# Substitutions in a nanobody against diaminopimelate epimerase

The target is diaminopimelate epimerase from Spirochaetota.

Target sequence: MGNLMMKFKVEEIHLASRIGSGTLDVLGTPALIGFMEKTASSYAKTLVSQEKTTVGTKIEMEHLKPSKLDDEIEIEIFPENINDKTMFFKITAYCHSEIVGKASHTRAVIDILKFKEKNNLF

Starting nanobody, numbered sequentially along the chain: DVQLVESGGGLVQPGGSLRLSCAASGRNFSTLIIGWFRQAPGKAREFVVAIGGLGKTYDAVSLEGRFTISRDNAKNTVYLQINSLRPEDTAVYYCASPRYIGDDSLKKPENYGYWGQGTLVTVSS

The predicted pose of the binder on its target:
């Protein structure tokens, strides 16, 4: 499996106390999921043509260890089944070289105009 | 890990053509993004072209379409066709694959973490 990566800094807007997902000043689980999806989406963007994009359809994530303000989070994605309809990823998050989260994630490839028409998103 | 091996370099005359190969091993080739860079003596590595796992390509505008990238997933190989060769195309050509997705650009060598050894292309009259 190859390792495609993206780095994120934990900022105040990412803290559980600021998001409302918890009371402590630690990286919120929703923000970690956000970092994971940003990384997968950025990779997927490099693969699809201009008239297409990807949308997330599933993520299942275990948040294993806390991270603090100003910590650096490194997201590593492992693309598995990439085709013109769906994309699957295994994702690992690191902080201080330790695993702090793991996920599986699915994205659908969609035609932008057809998707907007079907869903009245004009 | 990913291992990349370039081949196909050599001496050619101006106006000629050459096809470089990049054989990949070590993981699922169909998920790899492969880029080509070149480095002339005394110069920084310069982006040439890249191709994604689904076949989308990215070209350097300054190369005027003389460089065509393709991939054969059955052979785990990416090809770089170089046409209308000029003396300024003389360089070591490297294939590479990204480690970092960074700022949305496949053109930045600092986002690449897996590099081949390089193959020399010399264009002389």
């Amino acid at each position: 499996m190859g390792n495609l990566m993206m780095k994120f800094k934990v900022e105040e807007i990412h803290l559980a106390s600021r998001i409302g997902s918890g009371t402590l000043d630690v990286l919120g689980t929703p923000a970690l999921i956000g970092f994971m999806e940003k990384t997968a989406s950025s990779y997927a963007k490099t693969l699809v043509s201009q008239e297409k994009t990807t949308v997330g359809t599933k993520i299942e994530m275990e948040h294993l260890k806390p991270s603090k303000l100003d910590d650096e989070i490194e997201i590593e994605i492992f693309p598995e089944n990439i085709n013109d309809k769906t994309m699957f990823f295994k994702i690992t998050a690191y902080c201080h070289s330790e695993i702090v989260g793991k996920a599986s994630h699915t994205r659908a490839v969609i035609d932008i105009l057809k998707f907007k028409e079907k869903n009245n998103l004009f | 890990d990913v291992q990349l091996v370039e081949s196909g370099g050599g001496l050619v005359q101006p106006g000629g053509s050459l096809r470089l190969s990049c054989a990949a091993s070590g993981r699922n080739f169909s998920t790899l993004i492969i880029g080509w860079f070149r480095q002339a003596p005394g110069k920084a590595r310069e982006f040439v072209v890249a191709i994604g796992g689904l076949g989308k390509t990215y070209d350097a505008v300054s190369l005027e379409g003389r460089f065509t990238i393709s991939r054969d997933n059955a052979k785990n190989t990416v090809y770089l066709q170089i046409n209308s060769l000029r003396p300024e195309d003389t360089a070591v050509y490297y294939c590479a694959s990204p480690r970092y997705i960074g700022d949305d650009s496949l053109k930045k060598p600092e986002n690449y973490g897996y590099w081949g050894q390089g193959t020399l292309v010399t264009v002389s009259s």

All structures and outcomes here are computed predictions, and none has been measured at the bench.

1. I33L+Y100F versus the starting design, our current lead: predicted to be weaker. In CDR1, the binder's I33 rests against target Y43, whereas leucine, branching one carbon further out, meets target T46. F100 keeps the tyrosine's contacts with target M5 and K7. Binder K56 also leaves target L47 and moves its hydrogen bond from the backbone of V48 to that of K45. The rearranged helix contacts may be the cost, though the two substitutions are not separated. Neither is kept.

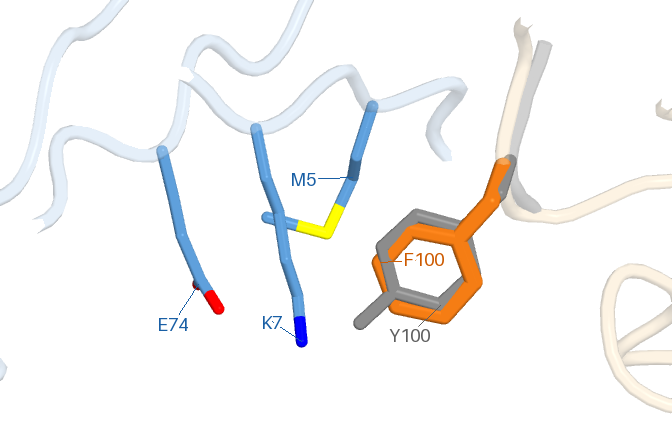
Y100F beside target M5, K7 and E74, with the old side chain in gray, the new one in orange and target residues in blue. Throughout, dashed lines are the polar contacts of just the one model drawn; some don't hold up in repeat predictions, and the text doesn't count them.

2. Against the current lead, L32R+R99L+I101V likely loses on predicted binding. Binder L32 has no consistent partner, while arginine reaches the backbone of target M1. In CDR3, valine at 101 exchanges a contact with target S42 for L4, M6 and Y43. L99 lies against target M5 and keeps the main-chain hydrogen bond to it, just as arginine does. Nothing in these contacts clearly explains the loss, and the starting design stays.

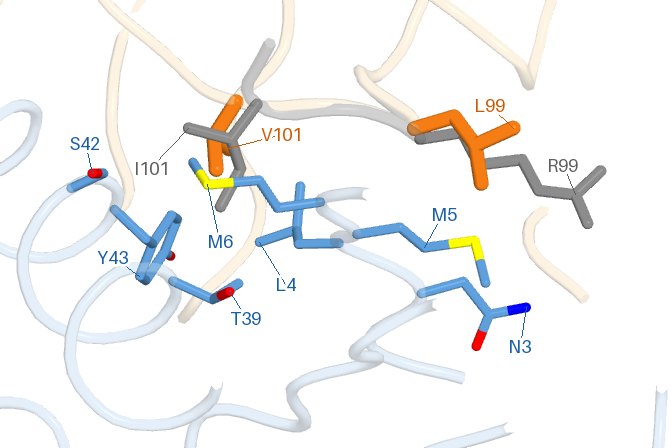
I101V and R99L with target N3 to M6, T39, S42 and Y43.

3. In the model, the G53A+L54R+R99L mutant looks like a far worse binder than the current lead. It cannot be placed reliably on the target, so there are no new contacts to read. In the lead, CDR2 residue L54 sits against target L47, I82 and N83, and G53 grazes L47. A charged arginine plausibly suits that largely nonpolar patch less well than leucine, but any of the three substitutions could contribute. All are dropped.

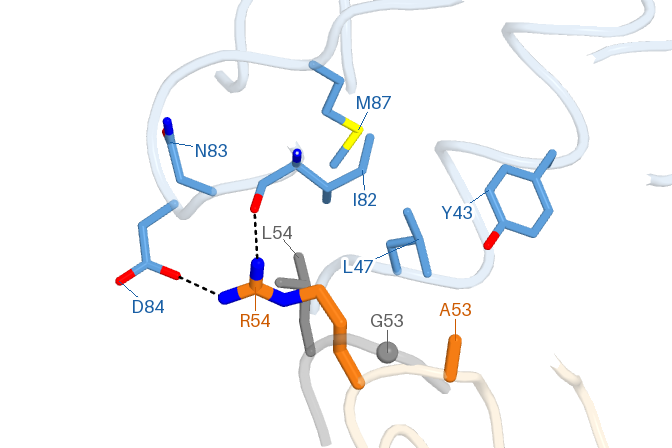
L54R and G53A with target Y43, L47, I82, N83, D84 and M87.

4. T31M+R99H+G102Y is worth a look, because it is predicted to impair binding while adding contacts. M31 keeps threonine's contacts with target Y43 and P79 and extends to E80 and I82. H99 holds on to target M5 and adds a hydrogen bond to the N3 backbone. Where G102 only brushes target M6, tyrosine leans on it and bonds to the K7 backbone. These gains leave the decline unexplained, and the lead is unchanged.

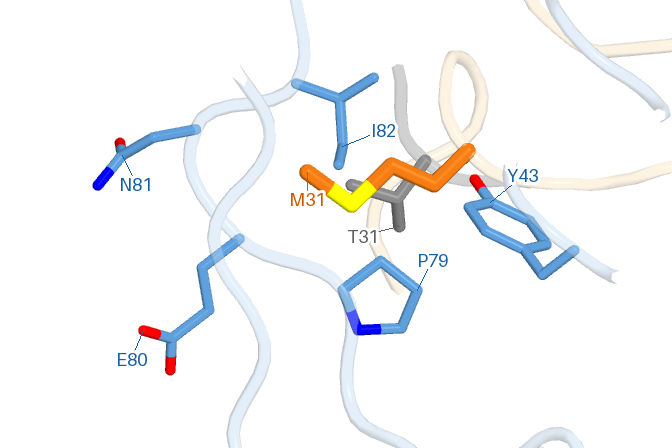
T31M with target Y43 and P79 to I82.

5. What L32R+G53A+I101V does to predicted binding, relative to the current lead, is improve it. The new methyl of A53 nestles against target L47 and I82, where glycine hardly made contact. V101 keeps its main-chain bond to target M5 and, beyond isoleucine's S42 contact, fits against L4, M5, M6 and Y43. R32 engages target M1, G2 and L4. Mutant 2 also has L32R and I101V, so the difference lies in adding A53, retaining R99, or both. This mutant becomes the current lead.

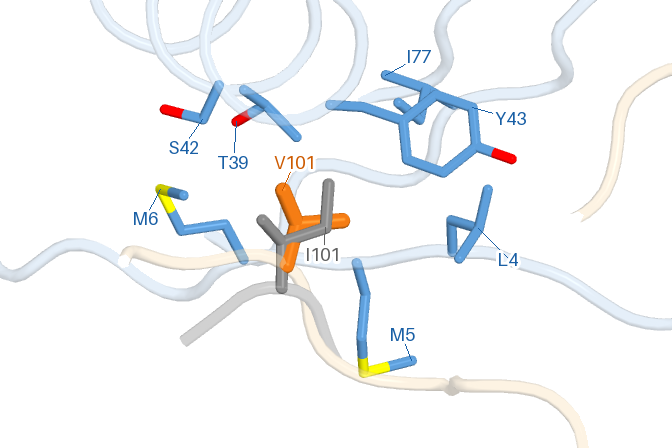
I101V among target L4, M5, M6, T39, S42, Y43 and I77.

6. The model says T31W+R99F+Y114H greatly weakens the interface. In the lead, T31 hydrogen-bonds to the backbone of target P79 and touches E80 and I82. Tryptophan gives those up and reaches target L4, suggesting that a small hydroxyl-bearing residue fits better here. H114 loses tyrosine's bond to the target N3 backbone, while F99 preserves the contacts with M5. Binder I33 also loses its backbone bond to target Y43. None of this is carried forward.

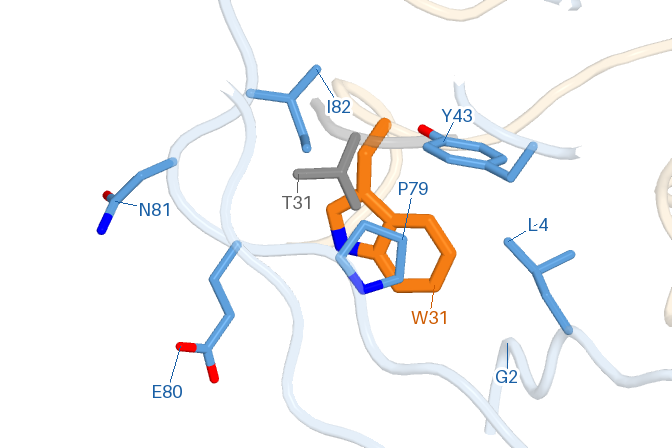
T31W with target G2, L4, Y43 and P79 to I82.

7. N28S+L54F+S97Q versus the current lead: predicted to be much weaker. Binder position 28 only skims target P79 with either side chain, and position 97 loses a marginal contact with target M1. F54 keeps leucine's contacts with target I82 and N83 and spreads onto L47, D84 and M87. The ring may be too bulky, or glutamine may disturb the base of CDR3, but the contacts establish neither. The lead stands.

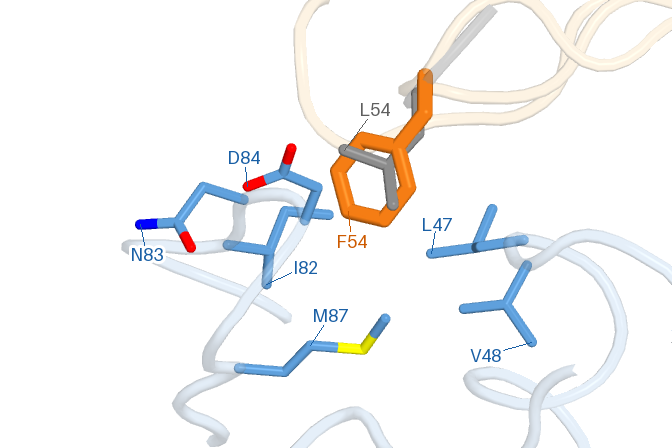
L54F with target L47, V48, I82, N83, D84 and M87.

8. Against the current lead, Y58F+P98L+Y100H likely wins on predicted binding. Binder P98 scarcely reaches target L4, whereas leucine makes a proper hydrophobic contact with it. F58 lacks the hydroxyl that bonded to the backbone of target T46, and H100 stays against target M5. Binder Y114 shifts its hydrogen bond from the target N3 backbone to G2. Better burial of L4 is a plausible source of the gain, although P98L is not tested alone. All three substitutions enter the lead.

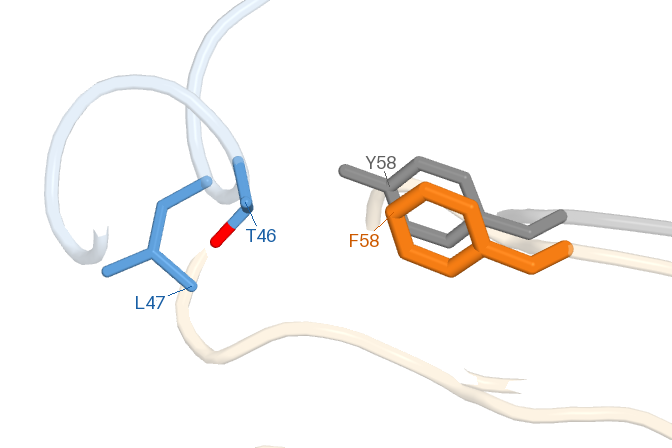
Y58F beside target T46 and L47.

9. The I33L+R99Y+V101N mutant is modelled as a far worse binder than the current lead, with no dependable bound arrangement. In the lead, V101 is surrounded by target L4, M5, M6, T39, S42 and Y43, and I33 lies along target Y43, T46 and L47. Asparagine would put an amide into a substantially hydrophobic site, where shedding its water is probably costly. The other two substitutions may share the blame, and the mutant is set aside.

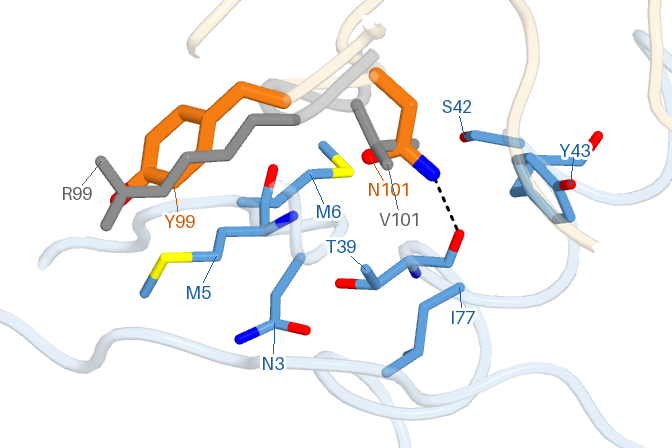
V101N and R99Y with target N3, M5, M6, T39, S42, Y43 and I77.

10. G52P+L54M+R99K deserves a look, because it severely impairs predicted binding. Again the model finds no placement we can trust. The lead's G52 lies just within reach of target L47, near where L54 meets L47, I82 and N83. Proline restricts the backbone far more than glycine and could distort CDR2, though this cannot be disentangled from the milder-looking substitutions at 54 and 99. We keep the lead.

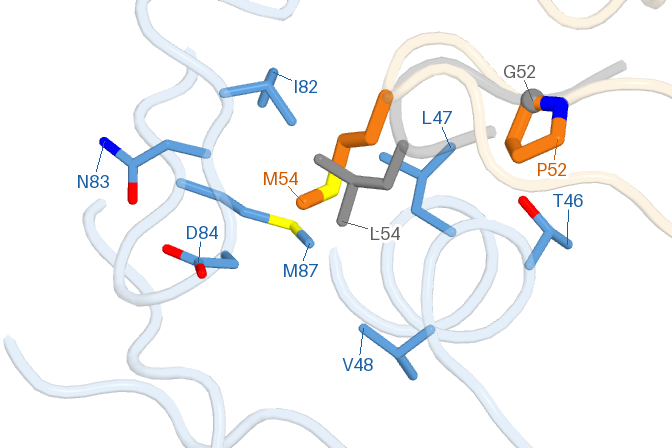
L54M and G52P with target T46 to V48, I82 to D84 and M87.

11. The predicted effect of R32F+L106I, relative to the current lead, is to improve binding. Binder R32 touches only target L4 in this background, while phenylalanine spans L4 and P79, two nonpolar side chains that should suit an aromatic ring. I106 makes a glancing contact with target T46, where leucine had no regular partner, and binder A53 picks up target I82. The contacts point toward F32 without isolating it. Both substitutions are carried forward in the new lead.

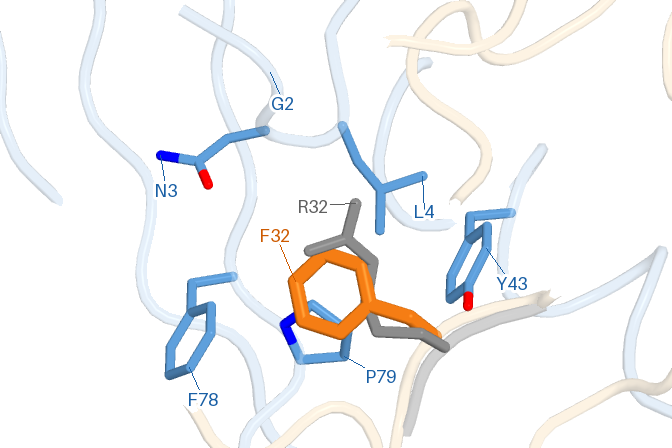
R32F with target G2, N3, L4, Y43, F78 and P79.

12. According to the model, R99K+V101Y+G113S weakens the interface sharply. In the current lead, R99 forms a salt bridge with target E74 and a hydrogen bond to the M1 backbone. Lysine keeps the charge but makes neither, so arginine's reach and shape may matter. Y101 loses valine's packing against target M5, M6 and T39, as though too large for the site. S113 drops a faint contact with target G2, and binder T31 loses its bond to target P79. The lead is retained.

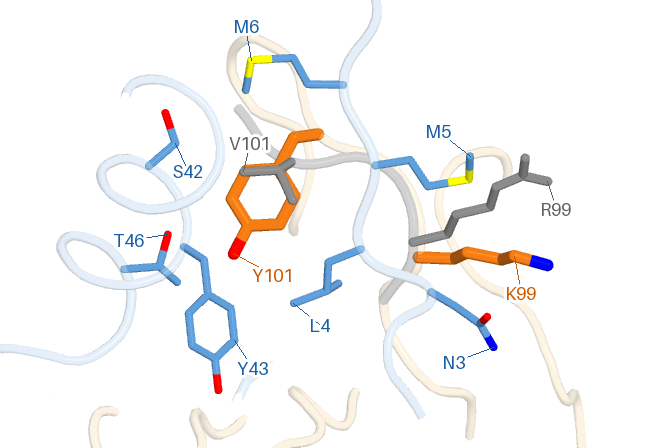
V101Y and R99K with target N3 to M6, S42, Y43 and T46.

13. H100M+V101Y versus the current lead: much weaker in the prediction. M100 rests on target M5 and K7, more contact than histidine makes. Y101 gains target T46 and a hydrogen bond to the S42 backbone, but loses packing with M5, T39 and Y43. In CDR1, F32 comes away from target L4 and P79, and T31 loses its bond to P79. Both V101Y mutants loosen CDR1, which suggests that the ring wedges the surfaces apart. Neither substitution is adopted.

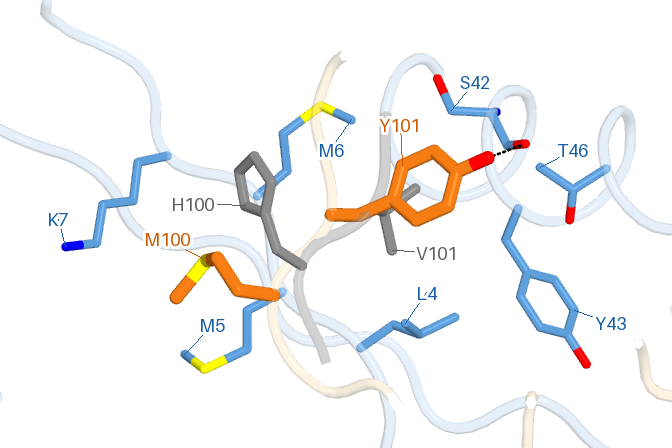
V101Y and H100M with target L4 to K7, S42, Y43 and T46.

14. Against the current lead, F32R+R99L is expected to lose on binding. Restoring arginine at 32 trades the ring's contacts with target L4 and P79 for a hydrogen bond to the G2 backbone. L99 retains its hold on target M5, but its side chain cannot pair with E74 or bond to M1. Binder T31 and I33 also lose hydrogen bonds to target P79 and Y43, respectively. Either substitution could account for the drop, and the lead stays.

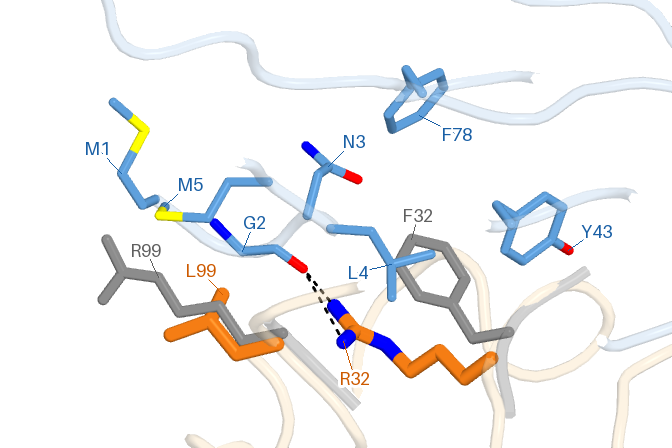
R99L and F32R with target M1 to M5, Y43 and F78.

15. The F32R+L54R+R99L mutant looks, by computation, like a far worse binder than the current lead. This is the previous mutant plus L54R, so the further decline can be assigned to that substitution in this background. R54 gains a salt bridge with target D84 and a bond to the I82 backbone, but leaves L47. Those polar gains apparently do not repay the cost of putting a charge where leucine sat. Binder R32 now only grazes target G2 and N3. The mutant is discarded.

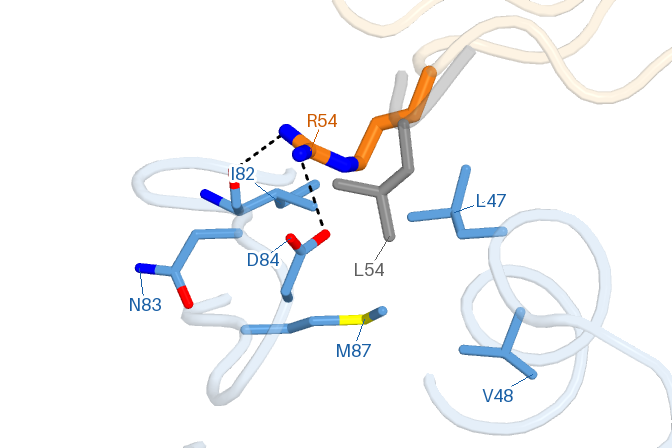
L54R with target L47, V48, I82, N83, D84 and M87.

16. L54R+R99L+H100Y merits a look, because it is predicted to impair binding heavily. R54 keeps leucine's partners, target L47, I82 and N83, so losing L47 cannot be the whole trouble with arginine. Y100 regains contact with target M5 and K7, while L99 again forfeits the E74 salt bridge. The nanobody shifts on the target, pulling binder T31 off target I82 and binder F32 off target L4. The lead is unchanged.

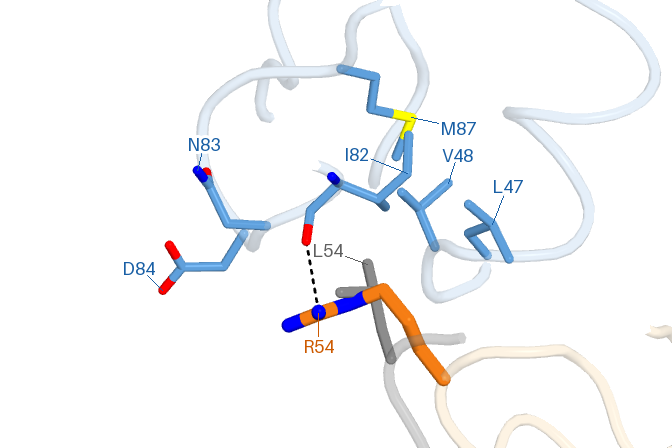
L54R beside target L47, V48, I82 to D84 and M87.

17. What L54R+R99L+S105A does to computed binding, relative to the current lead, is reduce it greatly. Binder position 105 has no lasting target contact as serine or alanine. R54 keeps leucine's partners and pairs with target D84, but L99 loses the links to target M1, G2 and E74. The nanobody again shifts, with the same CDR1 losses as in mutant 16, which implicates the shared L54R+R99L pair. These substitutions are not kept.

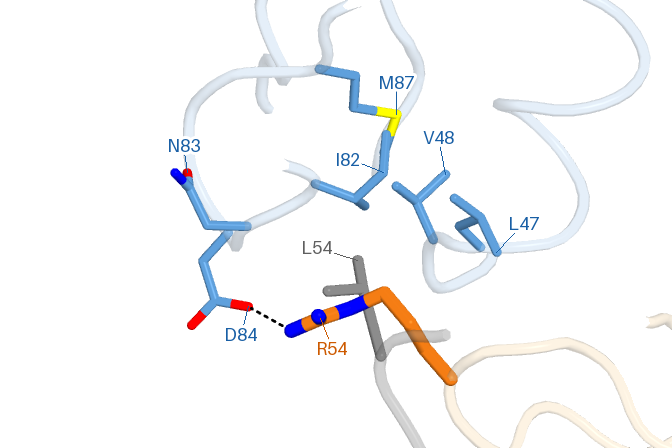
L54R shown with target L47, V48, I82, N83, D84 and M87.

The best design overall is mutant 11, which carries L32F+G53A+Y58F+P98L+Y100H+I101V+L106I relative to the start. It is predicted to bind far better than the starting nanobody, and its interface is modelled with confidence.

Final sequence: DVQLVESGGGLVQPGGSLRLSCAASGRNFSTFIIGWFRQAPGKAREFVVAIGALGKTFDAVSLEGRFTISRDNAKNTVYLQINSLRPEDTAVYYCASLRHVGDDSIKKPENYGYWGQGTLVTVSS

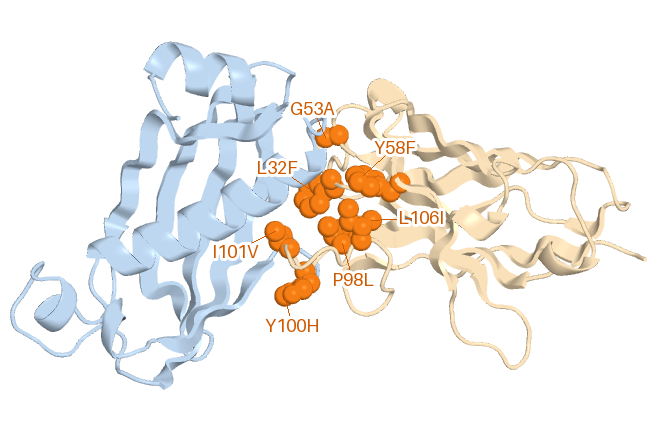
The final complex, with the target in pale blue, the binder in pale orange and side chains that differ from the start as orange spheres.

The predictions favor a binder whose CDR3 pairs, through the main chain at 99 and 101, with target M5, and surrounds that pairing with well-fitted nonpolar side chains. That means a compact valine at 101 between the target's N-terminal segment and the helix bearing Y43, leucine at 98 against target L4, and phenylalanine at 32 bridging L4 and P79. In CDR2, alanine at 53 and leucine at 54 cover target L47 and I82, while isoleucine at 33 in CDR1 lies along the helix. The favored polar residues are threonine at 31, bonding to the target P79 backbone, and arginine at 99, reaching target E74. Most of these preferences are inferred from substitutions made in groups.

The predictions argue most directly against arginine at 54, even when it forms a salt bridge. They also disfavor the mutants with tyrosine or asparagine at 101, larger residues at 31, leucine at 33, proline at 52, or any of the tested replacements for L54 or R99. Extra contacts alone are a poor guide, since several mutants add them locally while loosening CDR1's hold on the target.